How does a binder grip a surface that is part oily, part charged and part bare backbone? The site on this target, a plasmid stabilization protein from Planctomycetia, combines an exposed strand edge with helices whose hydrophobic side chains lie among acids and bases. Covering the hydrophobic parts means finding partners for the polar groups buried along the way.

The target sequence: MSYEIKLTRRALDDLDRLAGESRAEIDHLTRRFFEALARLEAMPLSCGLAYEDRLFREEIRHLLFKVHKGRSFRALFSIRGDAVWVLAVRGPGERPIRPEDLDD

The starting binder, a nanobody: EVQLQASGGGFVQPGGSLRLSCAASGYSASSYVIGWFRQAPGKEREFVSAIIRFGGGTTYYADSVKGRFTISRDNSKNTVYLQMNSLRAEDTATYYCAPLLSYGPRRASDEAAYWGQGTQVTVSS

In silico complex, binder last:
């Protein structure tokens, strides 16, 4: 029922990139992101398949969350056993991520 | 890049108390979950406590410190604290704070994004 949350360095870097250099915006975006993660701890299967799902070998879902009025941000994740891996964060209007974008 | 600085260590008798501080040098999503770890000479680094900085402020403790240590935060000072009471000789170690990459409903992971310098705690008669 409850899942461990694992954050990739890429997902955290995405948050910092999306907030830019504003301290207030970094705190605000990060707070909204972590508040939304409660759904992944409890009910990750309640989140739908990501637009990117068909590009990956494993099932990829996304958690939509709002930071500002308007379009949502997306946290891309995969369920692996009793853990949820947050792989990337996409801002409103950003293109779907490709598998090679996650290879470092 | 955000740096985390641990401080507040010292010498204390068994049964005594110390408060450690973990001050962050800036702001980043990576510093949202902060953990304390310790390492005694000749031993591996071990998890002590962790806190999620915002929301309900969920806290985690290793079994060996539950009831004796309390983790807390002061977000206005960008600082996390570890209050250590009823100290024992086995608490002697270098203590480190670090950003964590994983957490769960029952425990925090012992995986840190990076390590800074630690602060020495010595509990001796």

Numbering runs sequentially along each chain, not by an antibody scheme. Every structure and outcome here is computed, and none comes from an experiment.

At the outset, the binder's CDR1 lies against the target's helices, while CDR3 pairs with the strand at target I5 and L7. Mutations are always in the binder, and each design is compared with the working design, the best so far.

We begin with S to Y at position 30 in CDR1, where the serine only grazes target L12. The modelled interface improves, and this becomes the working design. The tyrosine packs against target L12 and D13 and hydrogen bonds to D13 and the backbone of R9. A ring tipped with a hydroxyl seems well suited to this mixed patch.

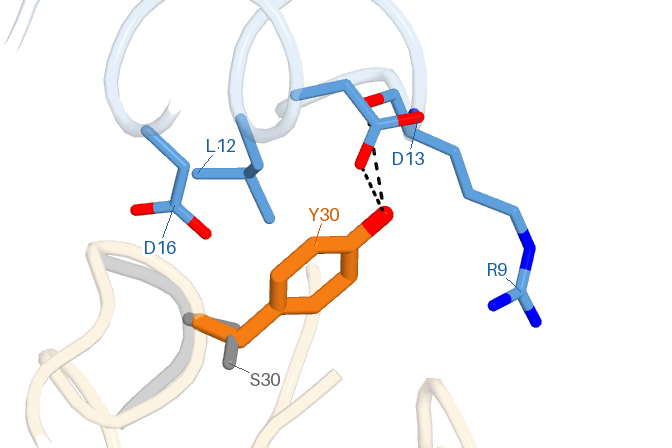
S to Y at position 30 near target R9, L12, D13 and D16, with the old side chain gray, the new orange and the target blue. Only one of the repeated predictions is pictured each time, with dashes for its possible hydrogen bonds; the text follows the consensus of the predictions, so the two can differ.

Now take Y back to S at position 30, with Y to F at position 103 in CDR3, whose tyrosine pairs with and packs against target I5. Predicted affinity falls. The phenylalanine keeps the pairing and adds target L7 and F34, but the serine touches only L12. The lost bonds at 30 probably outweigh the extra packing.

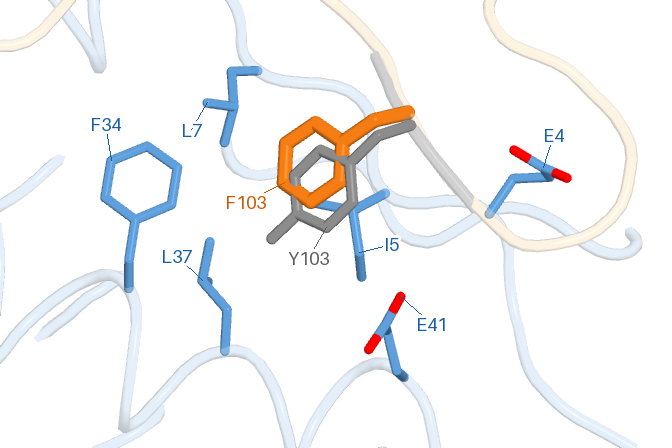
Y to F at position 103, near target I5, L7 and F34.

The next design combines Y to N at position 30, the residue bonded to target R9 and D13, with A to D at position 112, which brushes R9. The predicted loss is large. Asparagine scarcely reaches the target, aspartate finds no stable partner, and binder A113 loses its backbone bond to R9. Either mutation could contribute.

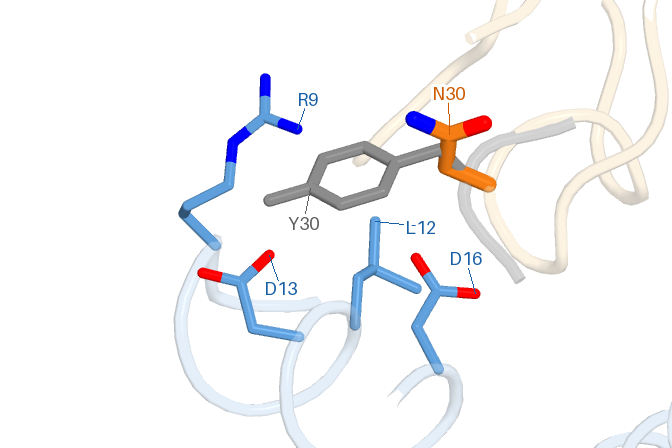
Y to N at position 30, near target R9, L12 and D13.

At the same two sites, we try Y to Q at position 30 and A to I at position 112. The modelled interface deteriorates sharply. Glutamine touches only target L12, and isoleucine makes no lasting contact. A longer amide apparently cannot stand in for the ring.

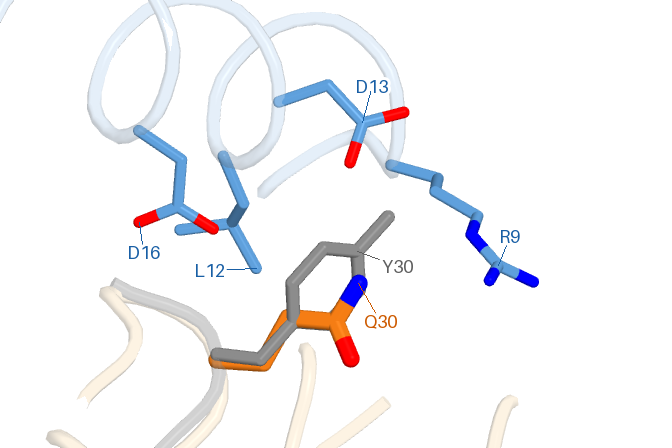
Y to Q at position 30, near target R9, L12 and D13.

Next come S to I at position 28, L to Y at position 101 and A to F at position 113. The old residues hydrogen bond to target D16, L7 and R9 respectively, the latter two through backbone. The predicted effect is negative. Those two bonds survive, I28 meets target T30, and F113 packs on target R9 and L12. However, CDR1 loses its bonds to D16 and the R9 backbone, perhaps too high a price.

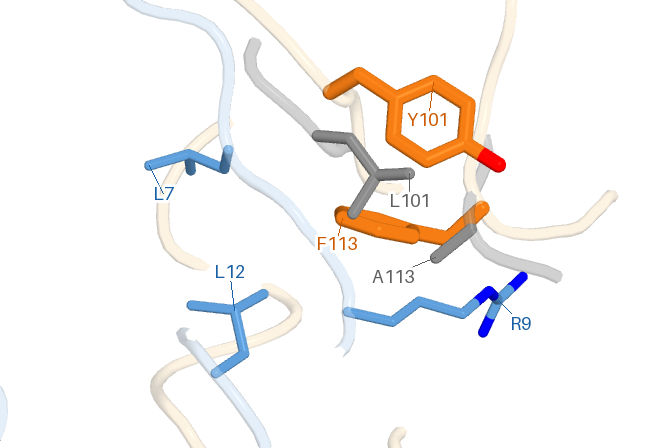
L to Y at position 101 and A to F at position 113, near target L7, R9 and L12.

Consider L to I at position 101 alone, where the backbone pairs with target L7. Predicted binding is weaker. The pairing persists, while neighboring binder S102 trades packing on target K6 for hydrogen bonds. The contacts offer no clear explanation, though branching near the backbone may fit poorly.

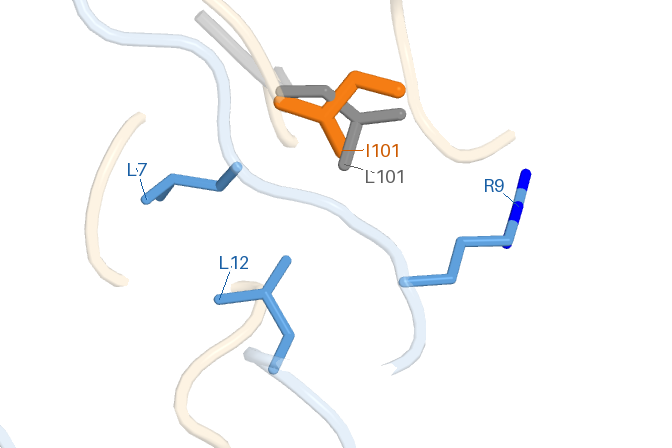
L to I at position 101, near target L7, R9 and L12.

Y to N at position 30, the partner of target D13, now comes with S to A at position 102, which rests on target K6. Predicted affinity falls steeply. The binder shifts, N30 barely meets target L12, A102 has no steady contact, and binder A113 lets go of R9. Weakening two loops together plausibly unsettles the pose.

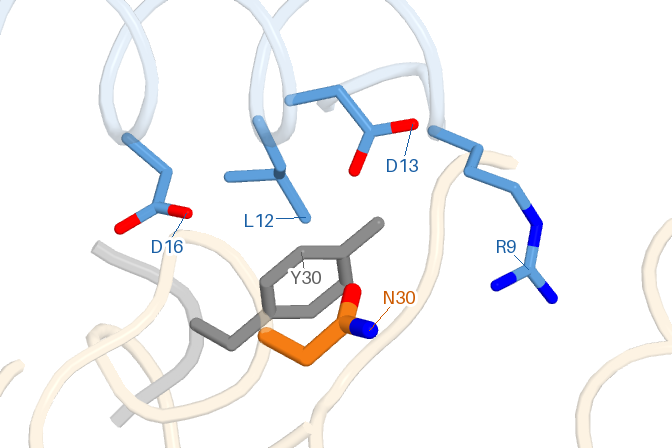
Y to N at position 30, beside target R9, L12, D13 and D16.

In CDR2 we try F to H at position 54, which only skims target D27. The modelled interface is essentially unchanged, so the working design stays. Histidine packs against D27, evidently to little benefit.

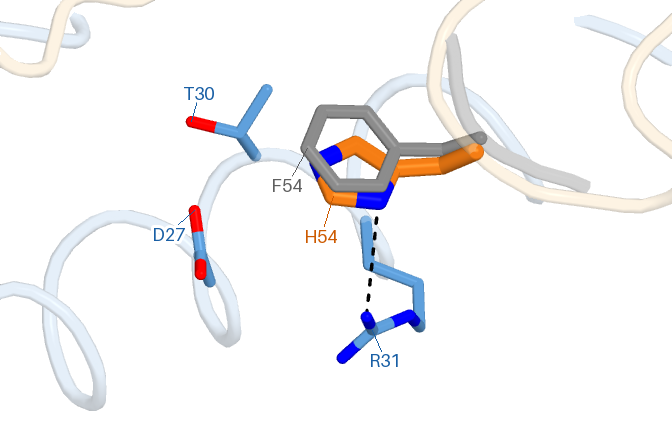
F to H at position 54, near target D27, T30 and R31.

Within CDR1, we make Y to K at position 27, Y to I at position 30 and Y to W at position 32. These tyrosines touch target R23, the patch around D13, and T30 and F34, respectively. There is a large predicted loss. K27 bonds to the backbone of target D16, W32 keeps the old packing, and I30 retains only L12. Losing the hydrogen bonds at 30 is a likely cause, though not an isolated one.

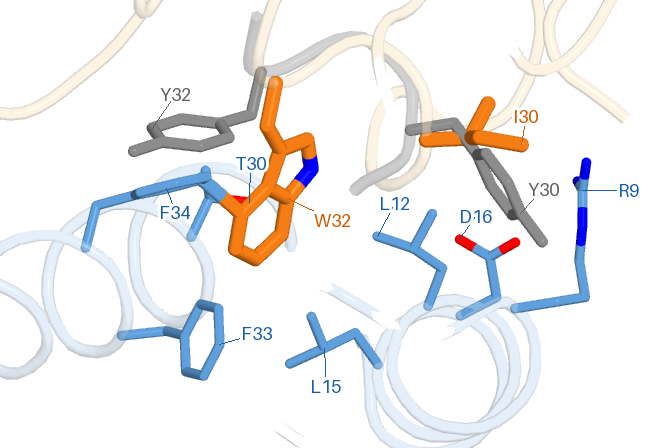
Y to I at position 30 and Y to W at position 32, near target L12, T30 and F34.

Back at the residue paired with target L7, we try L to M at position 101. Predicted affinity holds about level, and the leucine stays. Methionine keeps the pairing and packs on target L7, T8, R9 and L12. Its flexible chain seems tolerated, but more contact need not mean a gain.

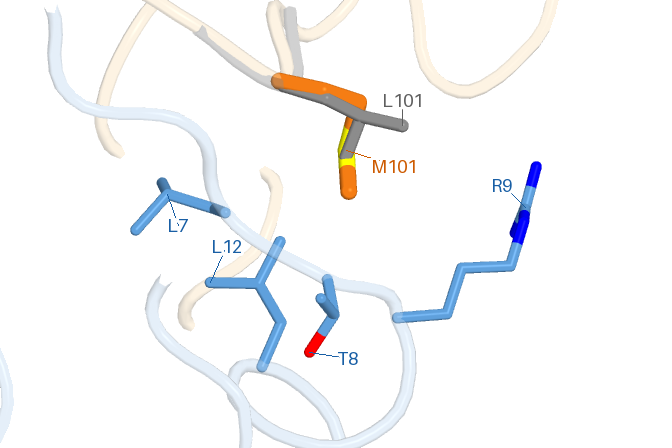
L to M at position 101, near target L7, T8, R9 and L12.

Now we make R to Y at position 53 and T to R at position 58, two CDR2 residues without steady target contacts. Predicted binding is stronger, and both mutations enter the working design. Y53 hydrogen bonds to target R31, and R58 forms a salt bridge with target E41. Moving the positive charge from near a base to near an acid makes chemical sense, but we cannot divide the credit.

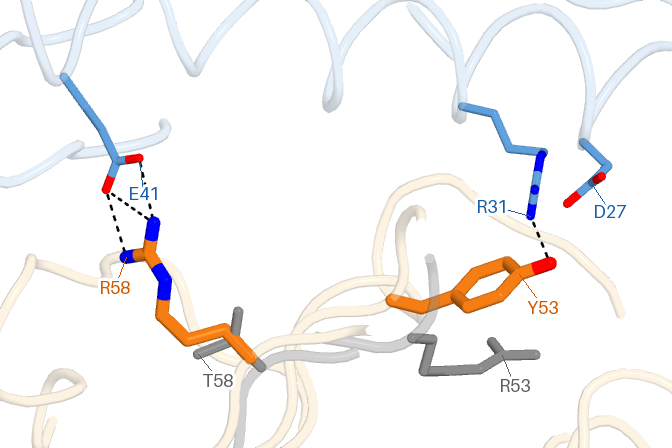
R to Y at position 53 and T to R at position 58, near target D27, R31 and E41.

The following design has Y to R at position 32, Y to L at position 53 and R to S at position 58. Y32 currently bonds to target D27 and packs on T30, R31 and F34; the others hold R31 and E41. The modelled interface deteriorates. R32 forms a salt bridge with D27, but L53 and S58 disengage, which probably costs more than the bridge returns.

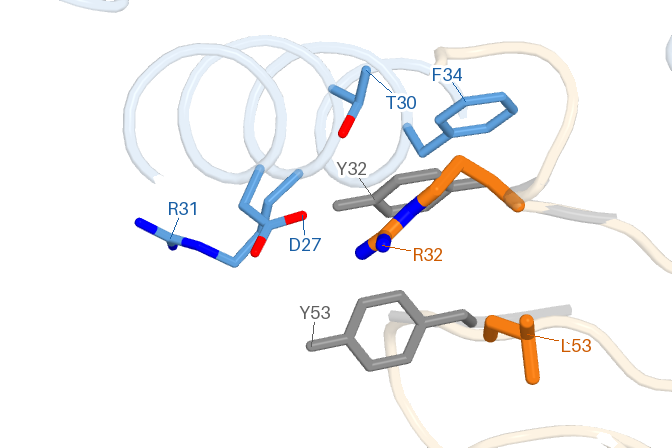
Y to R at position 32 and Y to L at position 53, near target D27, T30, R31 and F34.

Next are Y to R at position 30, Y to L at position 53 and L to V at position 101, replacing partners of target D13, R31 and L7. The predicted effect is strongly negative. R30 makes salt bridges with target D13 and D16, and V101 stays paired, yet L53 makes no stable contact and binder A29 and A113 lose L12 and R9. Charge matching apparently cannot offset these scattered losses.

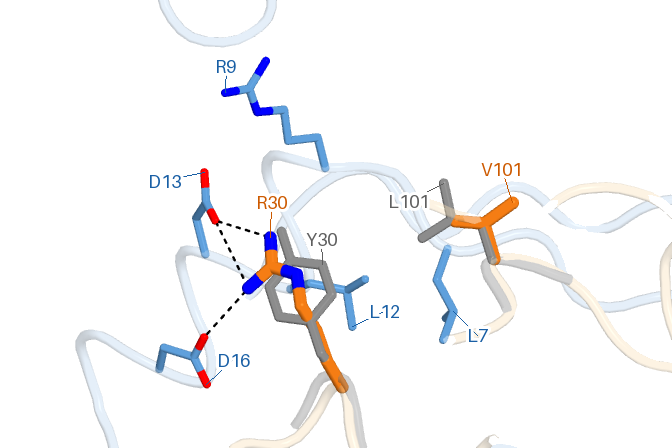
Y to R at position 30 and L to V at position 101, near target L7, L12, D13 and D16.

What about F to G at position 54, whose ring now lies on target F34? Predicted binding is much the same, and the mutation is set aside. Glycine just brushes target R31, suggesting that the ring is dispensable.

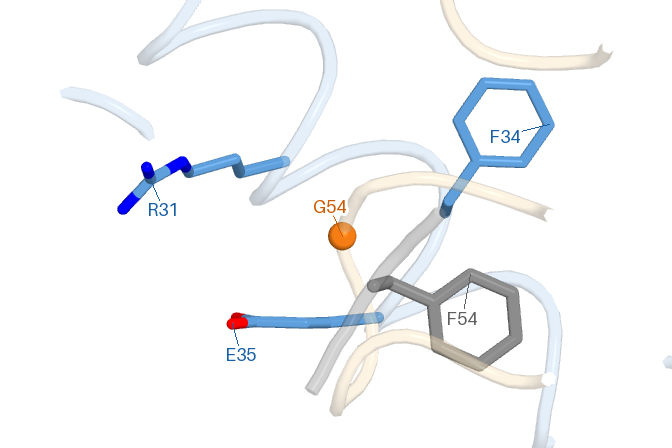
F to G at position 54, near target R31, F34 and E35.

We then pair Y to K at position 32, which spans target D27 to F34, with S to W at position 102, on target K6. The predicted effect is neutral, leaving the working design as it is. K32 forms a salt bridge with D27, and W102 covers target E4 and K6. Lost packing, including binder A29 on target L12, may cancel these additions.

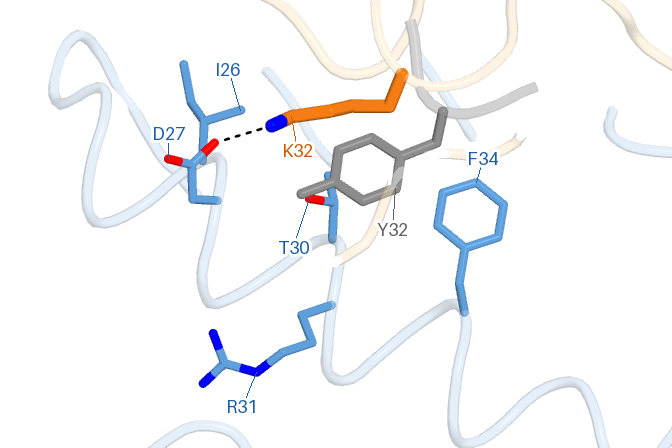
Y to K at position 32, near target D27, T30, R31 and F34.

Two alanines follow: A to R at position 29 and A to G at position 113. The first nestles against target L12 and L15 with a backbone bond to D16; the second bonds to R9. Predicted affinity drops sharply. R29 forms salt bridges with target D13 and D16, but the binder moves, S28 loses its bond to D16, and G113 disengages. Arginine may be too large for the alanine's niche.

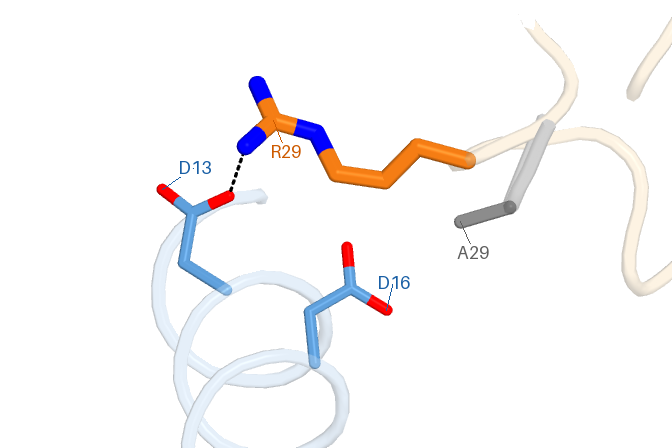
A to R at position 29 near target D13 and D16, with the old binder overlaid on the new pose.

Now we combine Y to K at position 32, F to G at position 54 and S to W at position 102, replacing contacts around target D27, F34 and K6. This brings a predicted gain, and all three join the working design. K32 bridges to D27 while packing on target T30 and F34. W102 bonds to target E4 and spreads over K6, A83 and W85, and binder Y53 settles against D27 and T30. Mutations that were neutral apart help together, perhaps because glycine gives the loops room to adjust.

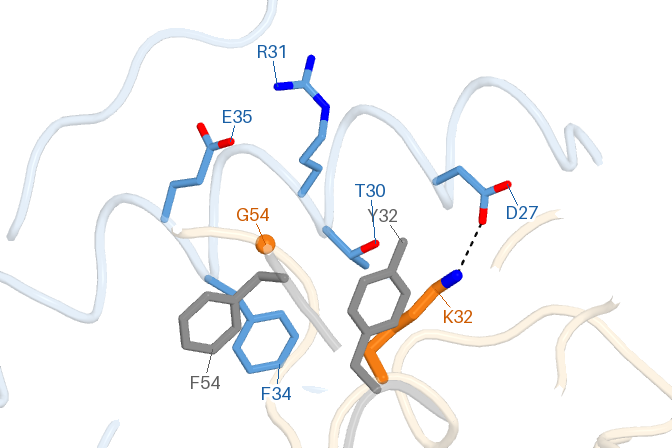
Y to K at position 32 and F to G at position 54, near target D27, T30, R31, F34 and E35.

On this background we try L to V at position 101, where leucine pairs with target L7 and packs on R9. Predicted binding is weaker. Valine keeps the pairing but misses R9, and binder R106 and A108 lose contacts with target E4. As with isoleucine, branching near the backbone may be the trouble.

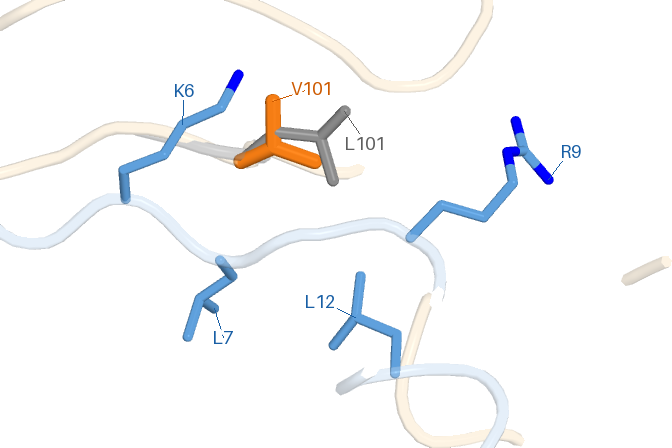
L to V at position 101, near target K6, L7, R9 and L12.

Consider A to Q at position 29, W to Y at position 102 and Y to W at position 103. The old residues sit on target L12 and L15, the strand face around K6, and I5 and L7, respectively. The predicted loss is severe. No reliable pose emerges, so contacts cannot tell us which mutation is responsible.

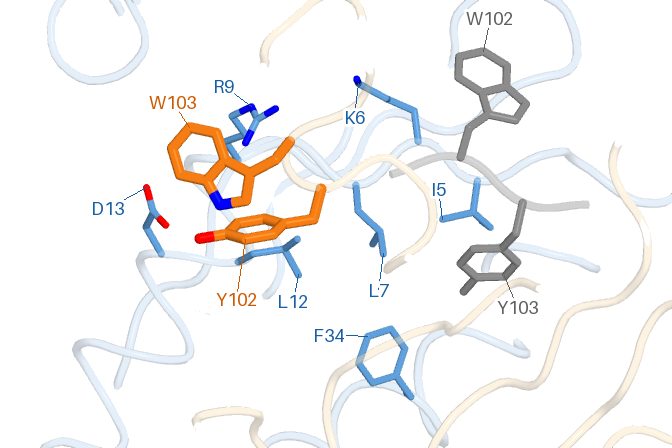
W to Y at position 102 and Y to W at position 103 near target I5, K6 and L7, with the variant overlaid on the earlier pose.

The best design therefore carries Y30, K32, Y53, G54, R58 and W102. Its interface is confidently modelled, and its predicted binding is far stronger than at the start.

Its sequence: EVQLQASGGGFVQPGGSLRLSCAASGYSAYSKVIGWFRQAPGKEREFVSAIIYGGGGRTYYADSVKGRFTISRDNSKNTVYLQMNSLRAEDTATYYCAPLLWYGPRRASDEAAYWGQGTQVTVSS

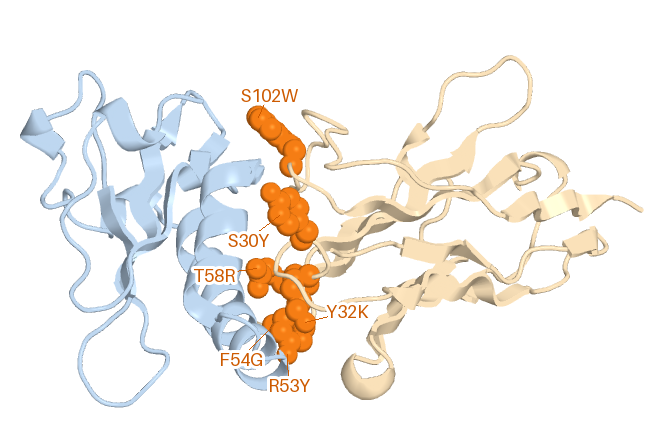
The final complex, with the target pale blue, the binder pale orange and mutated side chains as orange spheres.

So what does this target want? In CDR1, the predictions favor tyrosine at 30, packing on target L12 and bonding to D13, with a small residue at 29 and serine at 28 beside target D16. Along the strand, they favor backbone pairing through binder 101 and 103, with leucine or methionine at 101 and an aromatic ring at 103. They favor Y53 and R58 together, facing target R31 and E41, and a joint package of K32 against target D27, glycine at 54 and tryptophan at 102 across the strand face.

They argue against isoleucine or valine at 101. Every design that replaces Y30 or enlarges A29 also shows a predicted loss, although each carries other mutations too. And they give no reason to chase a new salt bridge at the expense of the packing and backbone bonds already in place.